Engineer: The surface this antibody Fv covers on Prp, the ribosomal processing cysteine protease of Paenibacillus, is mainly one helix and the loops that follow it.

The target is MITVTFVRSAANRRIVSFAVSGHADYAKRGRDIVCAGVSAVTVGTVNAIEAVAGVALPASMRDGWVQSDIPTQADPSVDERVQLLLEGMAVMIDTIQQSYGKYVAIQEQLVE

The starting binder is VH: EVQLVESGGGLVQPKGSLKLSCAASGFKFDKEMMNWVRQAPGKGLEWVARILNELGNYATYYADSVKDRFTISRDDSQSMLYLQMNNLKTEDTAMYYCVRFLRTFLSFDDSRRSSYWGQGTLVTVSA VL: DIQMTQSTSSLSASLGDRVTISCRASQDISMLVNWYQQKPDGTVKVLIYYADNRYSGVPSRFSGSGSGTDYSLTISNLEQEDIATYFCQQYYQLRHTFGGGTKLEIK

Co-folded model of the target and the binder:
Amino acid sequence: MITVTFVRSAANRRIVSFAVSGHADYAKRGRDIVCAGVSAVTVGTVNAIEAVAGVALPASMRDGWVQSDIPTQADPSVDERVQLLLEGMAVMIDTIQQSYGKYVAIQEQLVE
Amino acid sequence: EVQLVESGGGLVQPKGSLKLSCAASGFKFDKEMMNWVRQAPGKGLEWVARILNELGNYATYYADSVKDRFTISRDDSQSMLYLQMNNLKTEDTAMYYCVRFLRTFLSFDDSRRSSYWGQGTLVTVSA
Amino acid sequence: DIQMTQSTSSLSASLGDRVTISCRASQDISMLVNWYQQKPDGTVKVLIYYADNRYSGVPSRFSGSGSGTDYSLTISNLEQEDIATYFCQQYYQLRHTFGGGTKLEIK
Repeated sequence: MITVTFVRSAANRRIVSFAVSGHADYAKRGRDIVCAGVSAVTVGTVNAIEAVAGVALPASMRDGWVQSDIPTQADPSVDERVQLLLEGMAVMIDTIQQSYGKYVAIQEQLVE
Repeated sequence: EVQLVESGGGLVQPKGSLKLSCAASGFKFDKEMMNWVRQAPGKGLEWVARILNELGNYATYYADSVKDRFTISRDDSQSMLYLQMNNLKTEDTAMYYCVRFLRTFLSFDDSRRSSYWGQGTLVTVSA
Repeated sequence: DIQMTQSTSSLSASLGDRVTISCRASQDISMLVNWYQQKPDGTVKVLIYYADNRYSGVPSRFSGSGSGTDYSLTISNLEQEDIATYFCQQYYQLRHTFGGGTKLEIK
């Protein structure tokens, strides 16, 4: 099972980090469309944030799995664009989970 | 081979204007965010401005020291970066570098992890 | 803006020495730090990215370390070509800032 975790601020629900875990070492071609889908969404979102909003995330990638903290931007409009892209990622992961719920778990954690 | 070649520097009086150019080659210029960085004589490096590519809707960002006086722009068809400098001050005296900063882009293509700096063009603002 | 402070502006060392250049950020920057070398002729190149990753082609005698607010560049087995000014840079925020630089000289 793939687990996608979003950590949010309890105060304003801003996404402060995310991580993907599960079978991170699995790479057999053409076998697991759920892994491919989650990987494409998460990698693509990190790259979109850099390309579209100009913000580099402290992202790390191991065997196609991604995790990152989300730096707060001094310019609120830039921070809002980053958050919009991350909320888009959350919706895309939810969409995959609705069709493949036996293979994807979505977790939310709140922090102060 | 990546090259960034600045031009258009020179001597200008305070409150004057100057336009810098940077000719880029050896990479997909239209895919990159581009920057100007300056270095006053005997001083450290200061980021001046950034422009995103088409995917970022060509959004621009400026250091507070130059905001409302400088305008960064680009011509993707000619692979050119520009810096229009208006209302120049003596503290704007510096070597101006055209820069592609290293991206953290998750990719197996190391060419996107490259940081490239031009040789710089000198701007002197003196009465 | 995030201030980057290199407390040592000039450093003198001998060939073969090990030197450490420090950089402090005004807030936690999550290792989003690059290190640059500026040669005396003015050319600038990246040495270290993401606090501790050597850029391709950079000699193994260069290494980066740190976390939170405190970062450093270490040069072991110092060589003549290492005469340069070294800058740290944060990219935690879109508005990048640089340290003031540390000039390295060989005595």

Analyst: Every structure and binding effect here is computed, and none is measured. HC is the binder's heavy chain and LC its light chain, each numbered sequentially. HC CDR-H3 lies along the target's helix at V46, N47 and E50, while the LC loops cover target A56 to P58 and P71 to Q73. Both chains meet at target G54.

Engineer: Is HC T104S with HC F105L, both in CDR-H3, expected to enhance or reduce affinity?

Analyst: Expected to do neither, so the start remains the incumbent, our best design so far. Serine keeps threonine's hydrogen bonds to target E50 but, lacking the methyl, stops touching target A56. Leucine still rests on target N47, though the backbone bond from HC 105 to E50 goes. Those losses seem affordable.

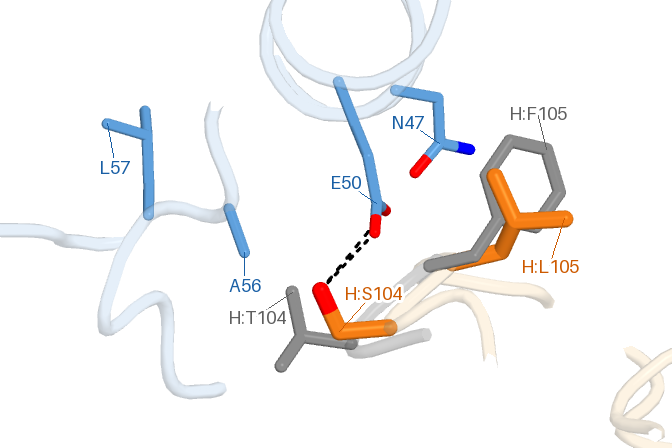
HC T104S and F105L beside target N47, E50, A56 and L57, with old side chains gray, new ones orange and target residues blue. Here and below, any dashes link polar atoms that lie close in one sampled model; the discussion ignores those that don't recur across predictions.

Engineer: Does a variant with HC R50S, HC L106N and LC L32N gain or lose affinity?

Analyst: It is predicted to lose a great deal, and no reliable binding arrangement emerges. HC R50 bonded to the backbone of target G54, HC L106 lay against target V46 and V66, and LC L32 against target L57 and P58. Small polar replacements plausibly sacrifice both reach and hydrophobic packing, but I can't single one out.

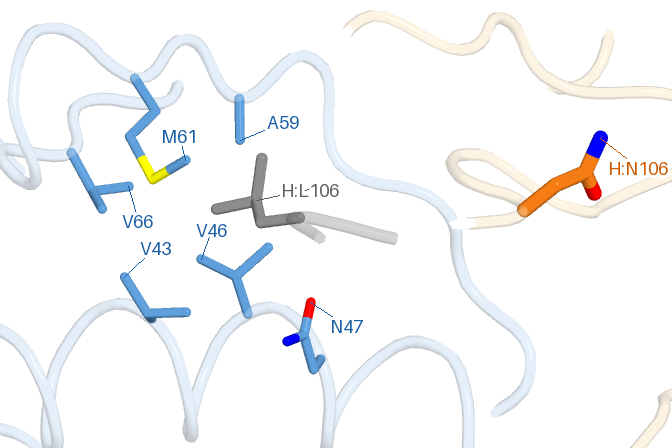
HC L106N, laid onto the earlier design's pose, near target V43, V46, N47 and V66.

Engineer: Does HC F105Y with LC Y91F retain less affinity than the incumbent?

Analyst: Yes, less is predicted. One ring gains a hydroxyl and the other loses one. HC 105 stays on target N47 but drops its backbone bond to target E50, and LC 91 stays on target A56. The first variant lost that same bond harmlessly, and new bonds form here to the target's L57 and A74 backbone, so the contacts don't explain the decline.

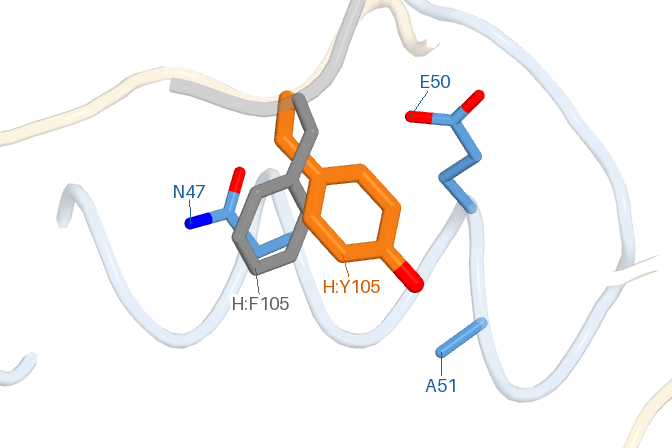
HC F105Y beside target N47, E50 and A51.

Engineer: Are LC L32Y, Y91S and L94R together neutral for binding?

Analyst: No, they're predicted to be severely detrimental, leaving the binder's placement uncertain. These LC residues covered target L57 and P58, A56, and G54, respectively. Adding bulk, removing a ring and introducing charge could each spoil the fit against that largely nonpolar loop.

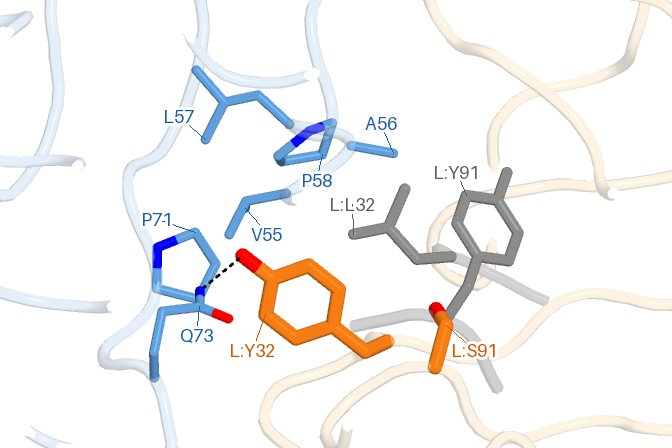
LC L32Y and Y91S near target A56, L57 and P58.

Engineer: Is HC F105L with LC L94F a weaker or stronger partner?

Analyst: Apparently neither, in the prediction, so the incumbent stands. HC L105 holds target N47 and the backbone bond to E50. The larger LC F94, in CDR-L3, keeps its contacts with target G54 and Q73 and reaches V78. Meanwhile HC R50 and L52 let go of target G54, so gains and losses may cancel.

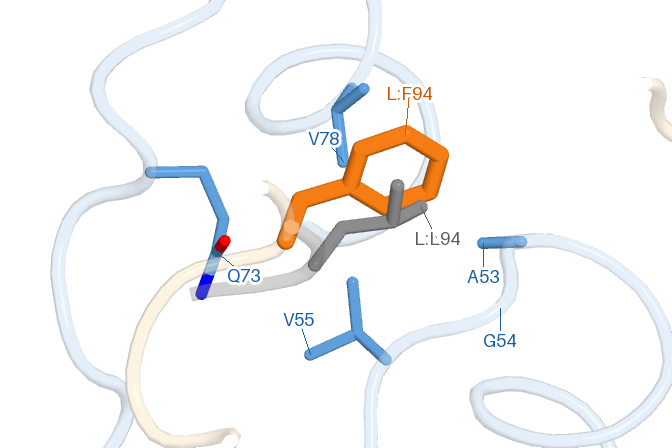
LC L94F near target G54, Q73 and V78.

Engineer: What about HC M33F with HC F105L? Worth it?

Analyst: Probably not; binding is predicted to fall. In CDR-H1, the new ring extends methionine's contact with target G54 to E50 and A51, but HC R50 loses its bond to G54. HC L105 sits as in the previous variant. It has appeared in two neutral pairs, so I suspect the rigid ring at HC 33, without proof.

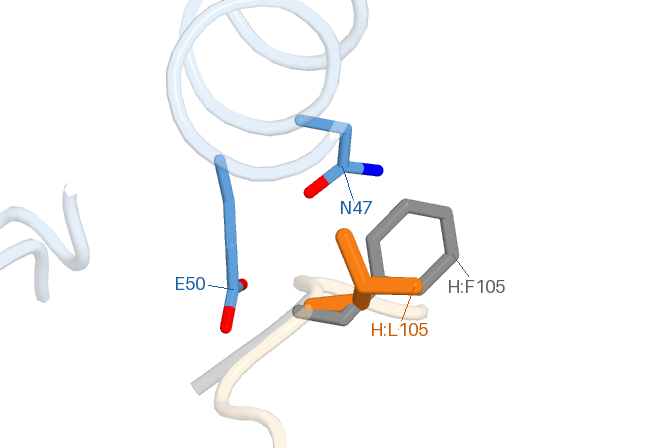
HC F105L beside target N47 and E50.

Engineer: Should HC L52S with LC Y91V enhance or reduce affinity?

Analyst: A sharp reduction is expected, with no dependable model of the complex. HC L52, in CDR-H2, covered target G54, and LC Y91 covered target A56. Such small target residues may need large partners to fill the space around them, and both replacements are smaller.

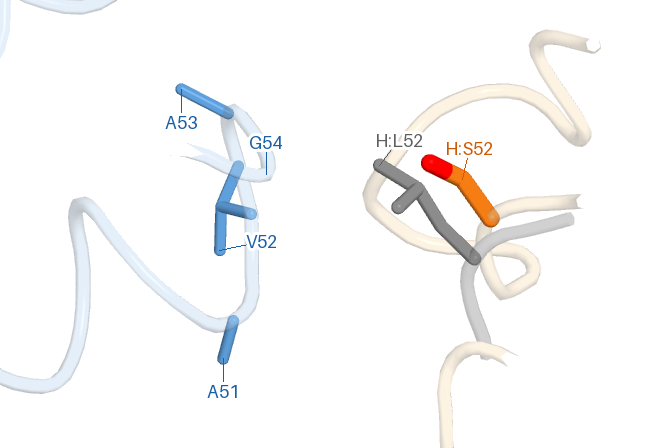
HC L52S near target A51, V52, A53 and G54.

Engineer: With HC T104V, HC F105W and LC Y92I, is affinity gained or lost?

Analyst: Gained, the prediction says, and this becomes the incumbent. HC V104 gives up the hydroxyl bond to target E50 but keeps the backbone bond and its contact with A56. HC W105 stays on target N47 without bonding to E50. LC I92 preserves tyrosine's packing on target P71 and backbone bond to Q73. Elsewhere, HC M33 reaches target E50 and LC Q93 bonds to the target's A74 backbone. The hydroxyl at HC 104 looks dispensable, but no single change can claim the gain.

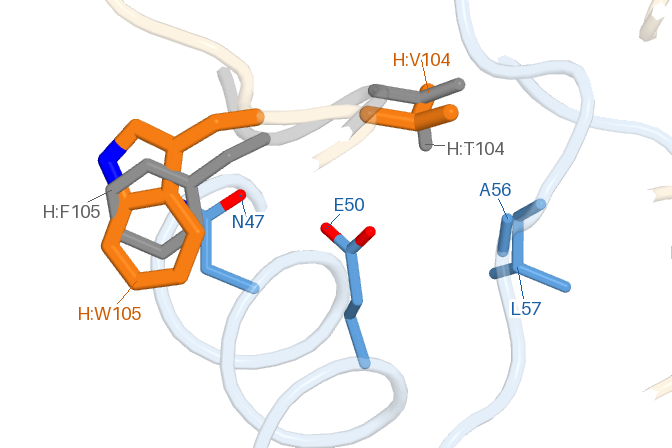
HC T104V and F105W beside target N47, E50, A56 and L57.

Engineer: Does adding HC V104Q and LC L94Q leave less affinity?

Analyst: No, it's predicted to hold more, and both changes carry forward. HC Q104 keeps valine's contacts and adds a hydrogen bond to the target's L57 backbone. LC Q94 trades packing on target G54 and V78, and a backbone bond to Q73, for a bond to the G54 backbone. Glutamine's long arm and amide tip seem suited to this loop's exposed peptide groups. HC N53 and Y61 also gain bonds, to target A51 and D75 respectively.

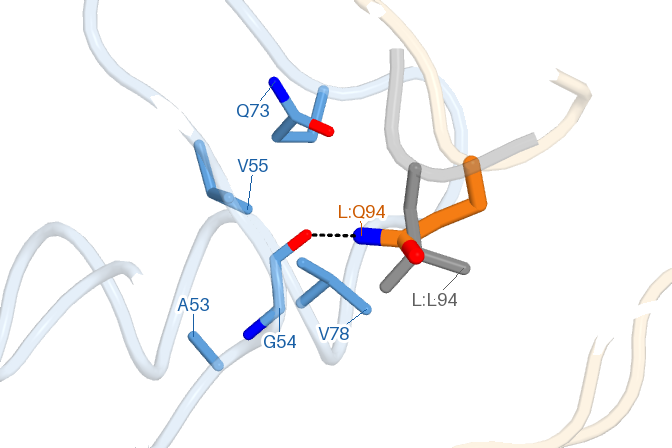
LC L94Q near target A53, G54, Q73 and V78.

Engineer: Is HC N53M with HC W105Q neutral?

Analyst: Yes, it's predicted to be about neutral, and neither is kept. Methionine replaces asparagine's bond to the target's A51 backbone with packing on that residue. HC Q105 matches the incumbent's tryptophan, touching target N47 and bonding to E50 through its backbone. That bond needs no particular side chain, which may explain the tolerance.

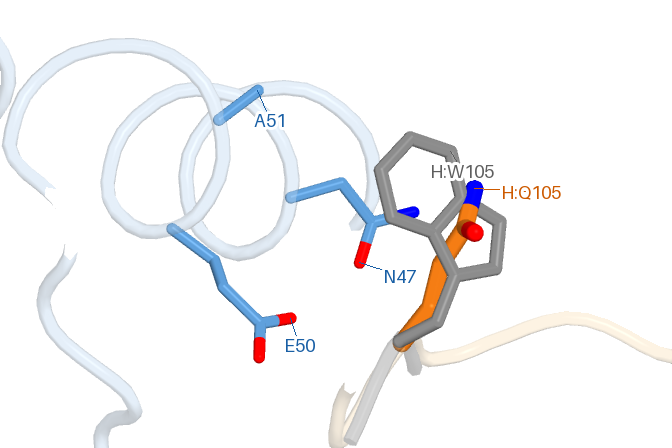
HC W105Q beside target N47, E50 and A51.

Engineer: Do HC L106R and HC F108Y make a weaker or stronger partner?

Analyst: Neither, as modelled, so the incumbent stays. Arginine keeps the backbone bond to target N47 but gives up leucine's packing on target V46, A59 and V66. HC W105 picks up target V46, A56 and L57, perhaps compensating. Neither ring at HC 108 touches the target consistently.

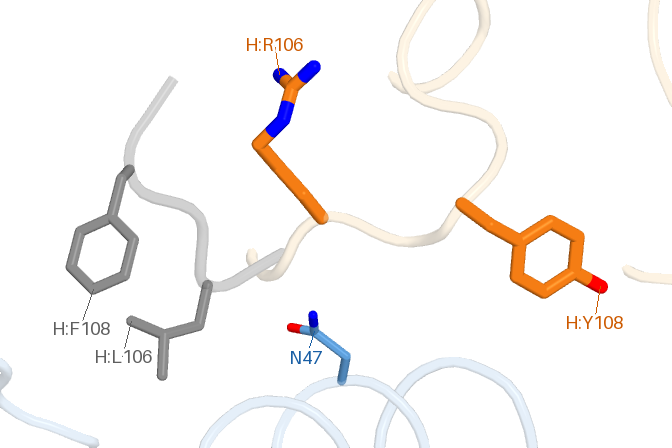
HC L106R and F108Y near target N47, with the old binder laid onto the new pose.

Engineer: I'm thinking about HC W105F with HC S107R. Worth it?

Analyst: Probably, yes. A gain is predicted, making this the incumbent. The restored phenylalanine keeps the backbone bond and packs on target E50 and A51 as well as N47. Serine had no lasting contact, whereas arginine stretches across target V43 and bonds to target S39 and the G64 backbone. HC R103 slips off target E50 and A51. The wider footprint is a plausible cause, though either change could contribute.

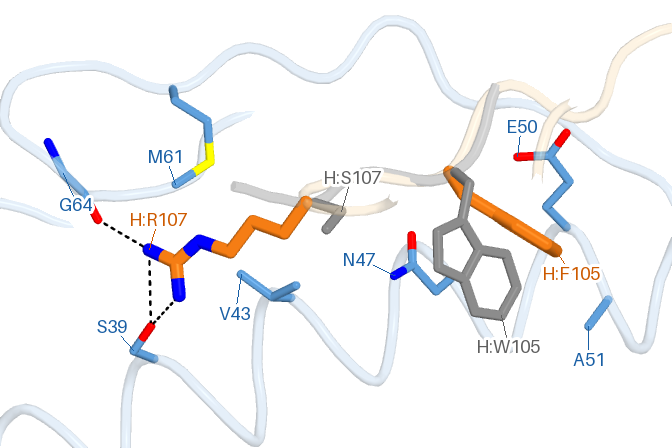
HC W105F and S107R near target S39, V43, N47, E50, A51 and G64.

Engineer: Are HC G56A, HC F105L and LC Q93V expected to enhance or reduce affinity?

Analyst: Expected to reduce it greatly. HC 56 only grazes target V52 and R81 either way, and HC L105 gives up packing on target E50 and A51. LC Q93 touched target Q73 and bonded to the T72 and A74 backbone; valine does none of that, and LC I92 loses its bond to Q73 too. Since leucine at HC 105 was tolerated earlier, I suspect the missing amide, though replacing glycine could also strain CDR-H2.

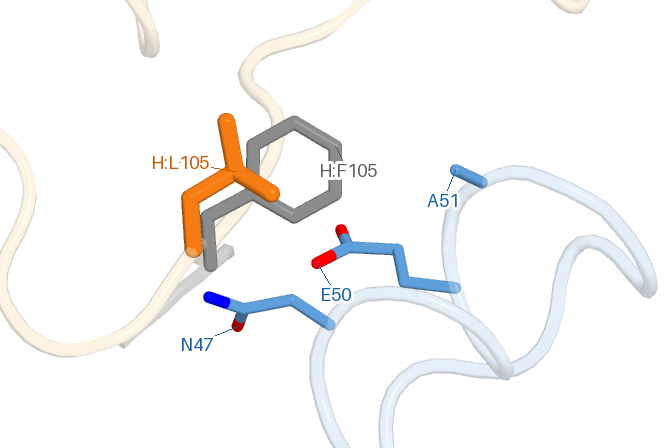
HC F105L near target N47, E50 and A51.

Engineer: Does HC L102I with HC R103D gain or lose affinity?

Analyst: It's predicted to lose affinity. Both original CDR-H3 residues only brush target E50; isoleucine drifts away, while aspartate stays near. Placing a negative charge beside that glutamate could cause repulsion. HC M33 also leaves target G54 and HC Y61 leaves target D75, but both happened in a neutral variant too.

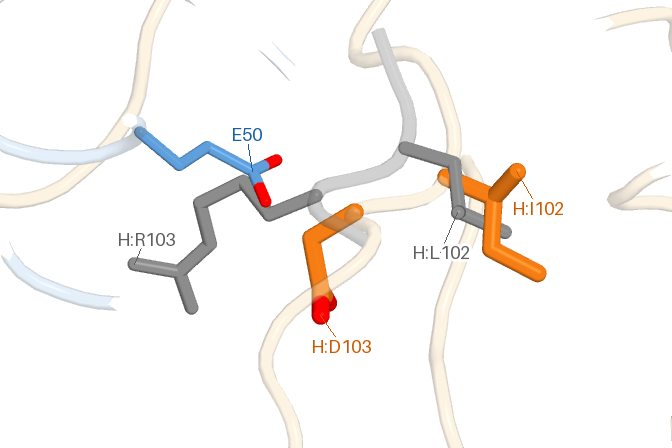
HC R103D and L102I near target E50.

Engineer: Which design comes out best overall?

Analyst: The incumbent, carrying HC T104Q, HC S107R, LC Y92I and LC L94Q, with HC 105 back at phenylalanine. It is predicted to bind far better than the start, through a confidently modelled interface.

Its sequence is VH: EVQLVESGGGLVQPKGSLKLSCAASGFKFDKEMMNWVRQAPGKGLEWVARILNELGNYATYYADSVKDRFTISRDDSQSMLYLQMNNLKTEDTAMYYCVRFLRQFLRFDDSRRSSYWGQGTLVTVSA VL: DIQMTQSTSSLSASLGDRVTISCRASQDISMLVNWYQQKPDGTVKVLIYYADNRYSGVPSRFSGSGSGTDYSLTISNLEQEDIATYFCQQYIQQRHTFGGGTKLEIK

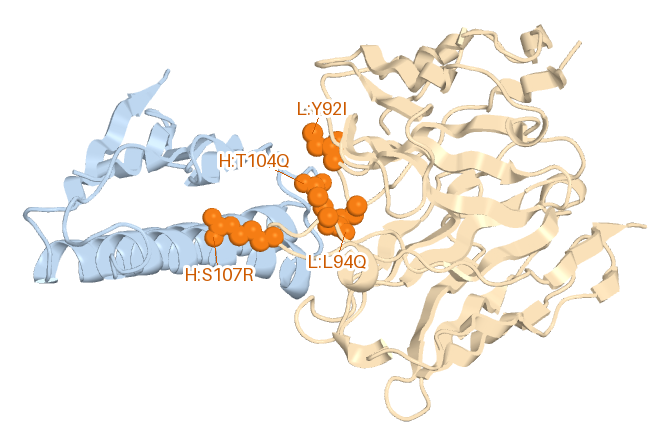
The whole final complex, with the target pale blue, the binder pale orange and side chains that differ from the start as orange spheres.

Engineer: So what does this target want from a binder?

Analyst: The predictions favor nonpolar packing combined with long polar side chains that reach its backbone. Along the target's helix, that means phenylalanine at HC 105 and leucine at HC 106, though both allow alternatives, and arginine at HC 107 reaching S39 and G64. For the target's loops, they favor glutamine at HC 104, LC 93 and LC 94, HC R50 bonding to G54, and LC L32, Y50, Y91 and I92 covering A56 to P58 and P71.

They disfavor variants that shrink the side chains around target G54 and A56, put a ring at HC 33, remove the LC 93 amide or place an acid beside target E50. Every change came with others, so these preferences for individual positions remain inferences.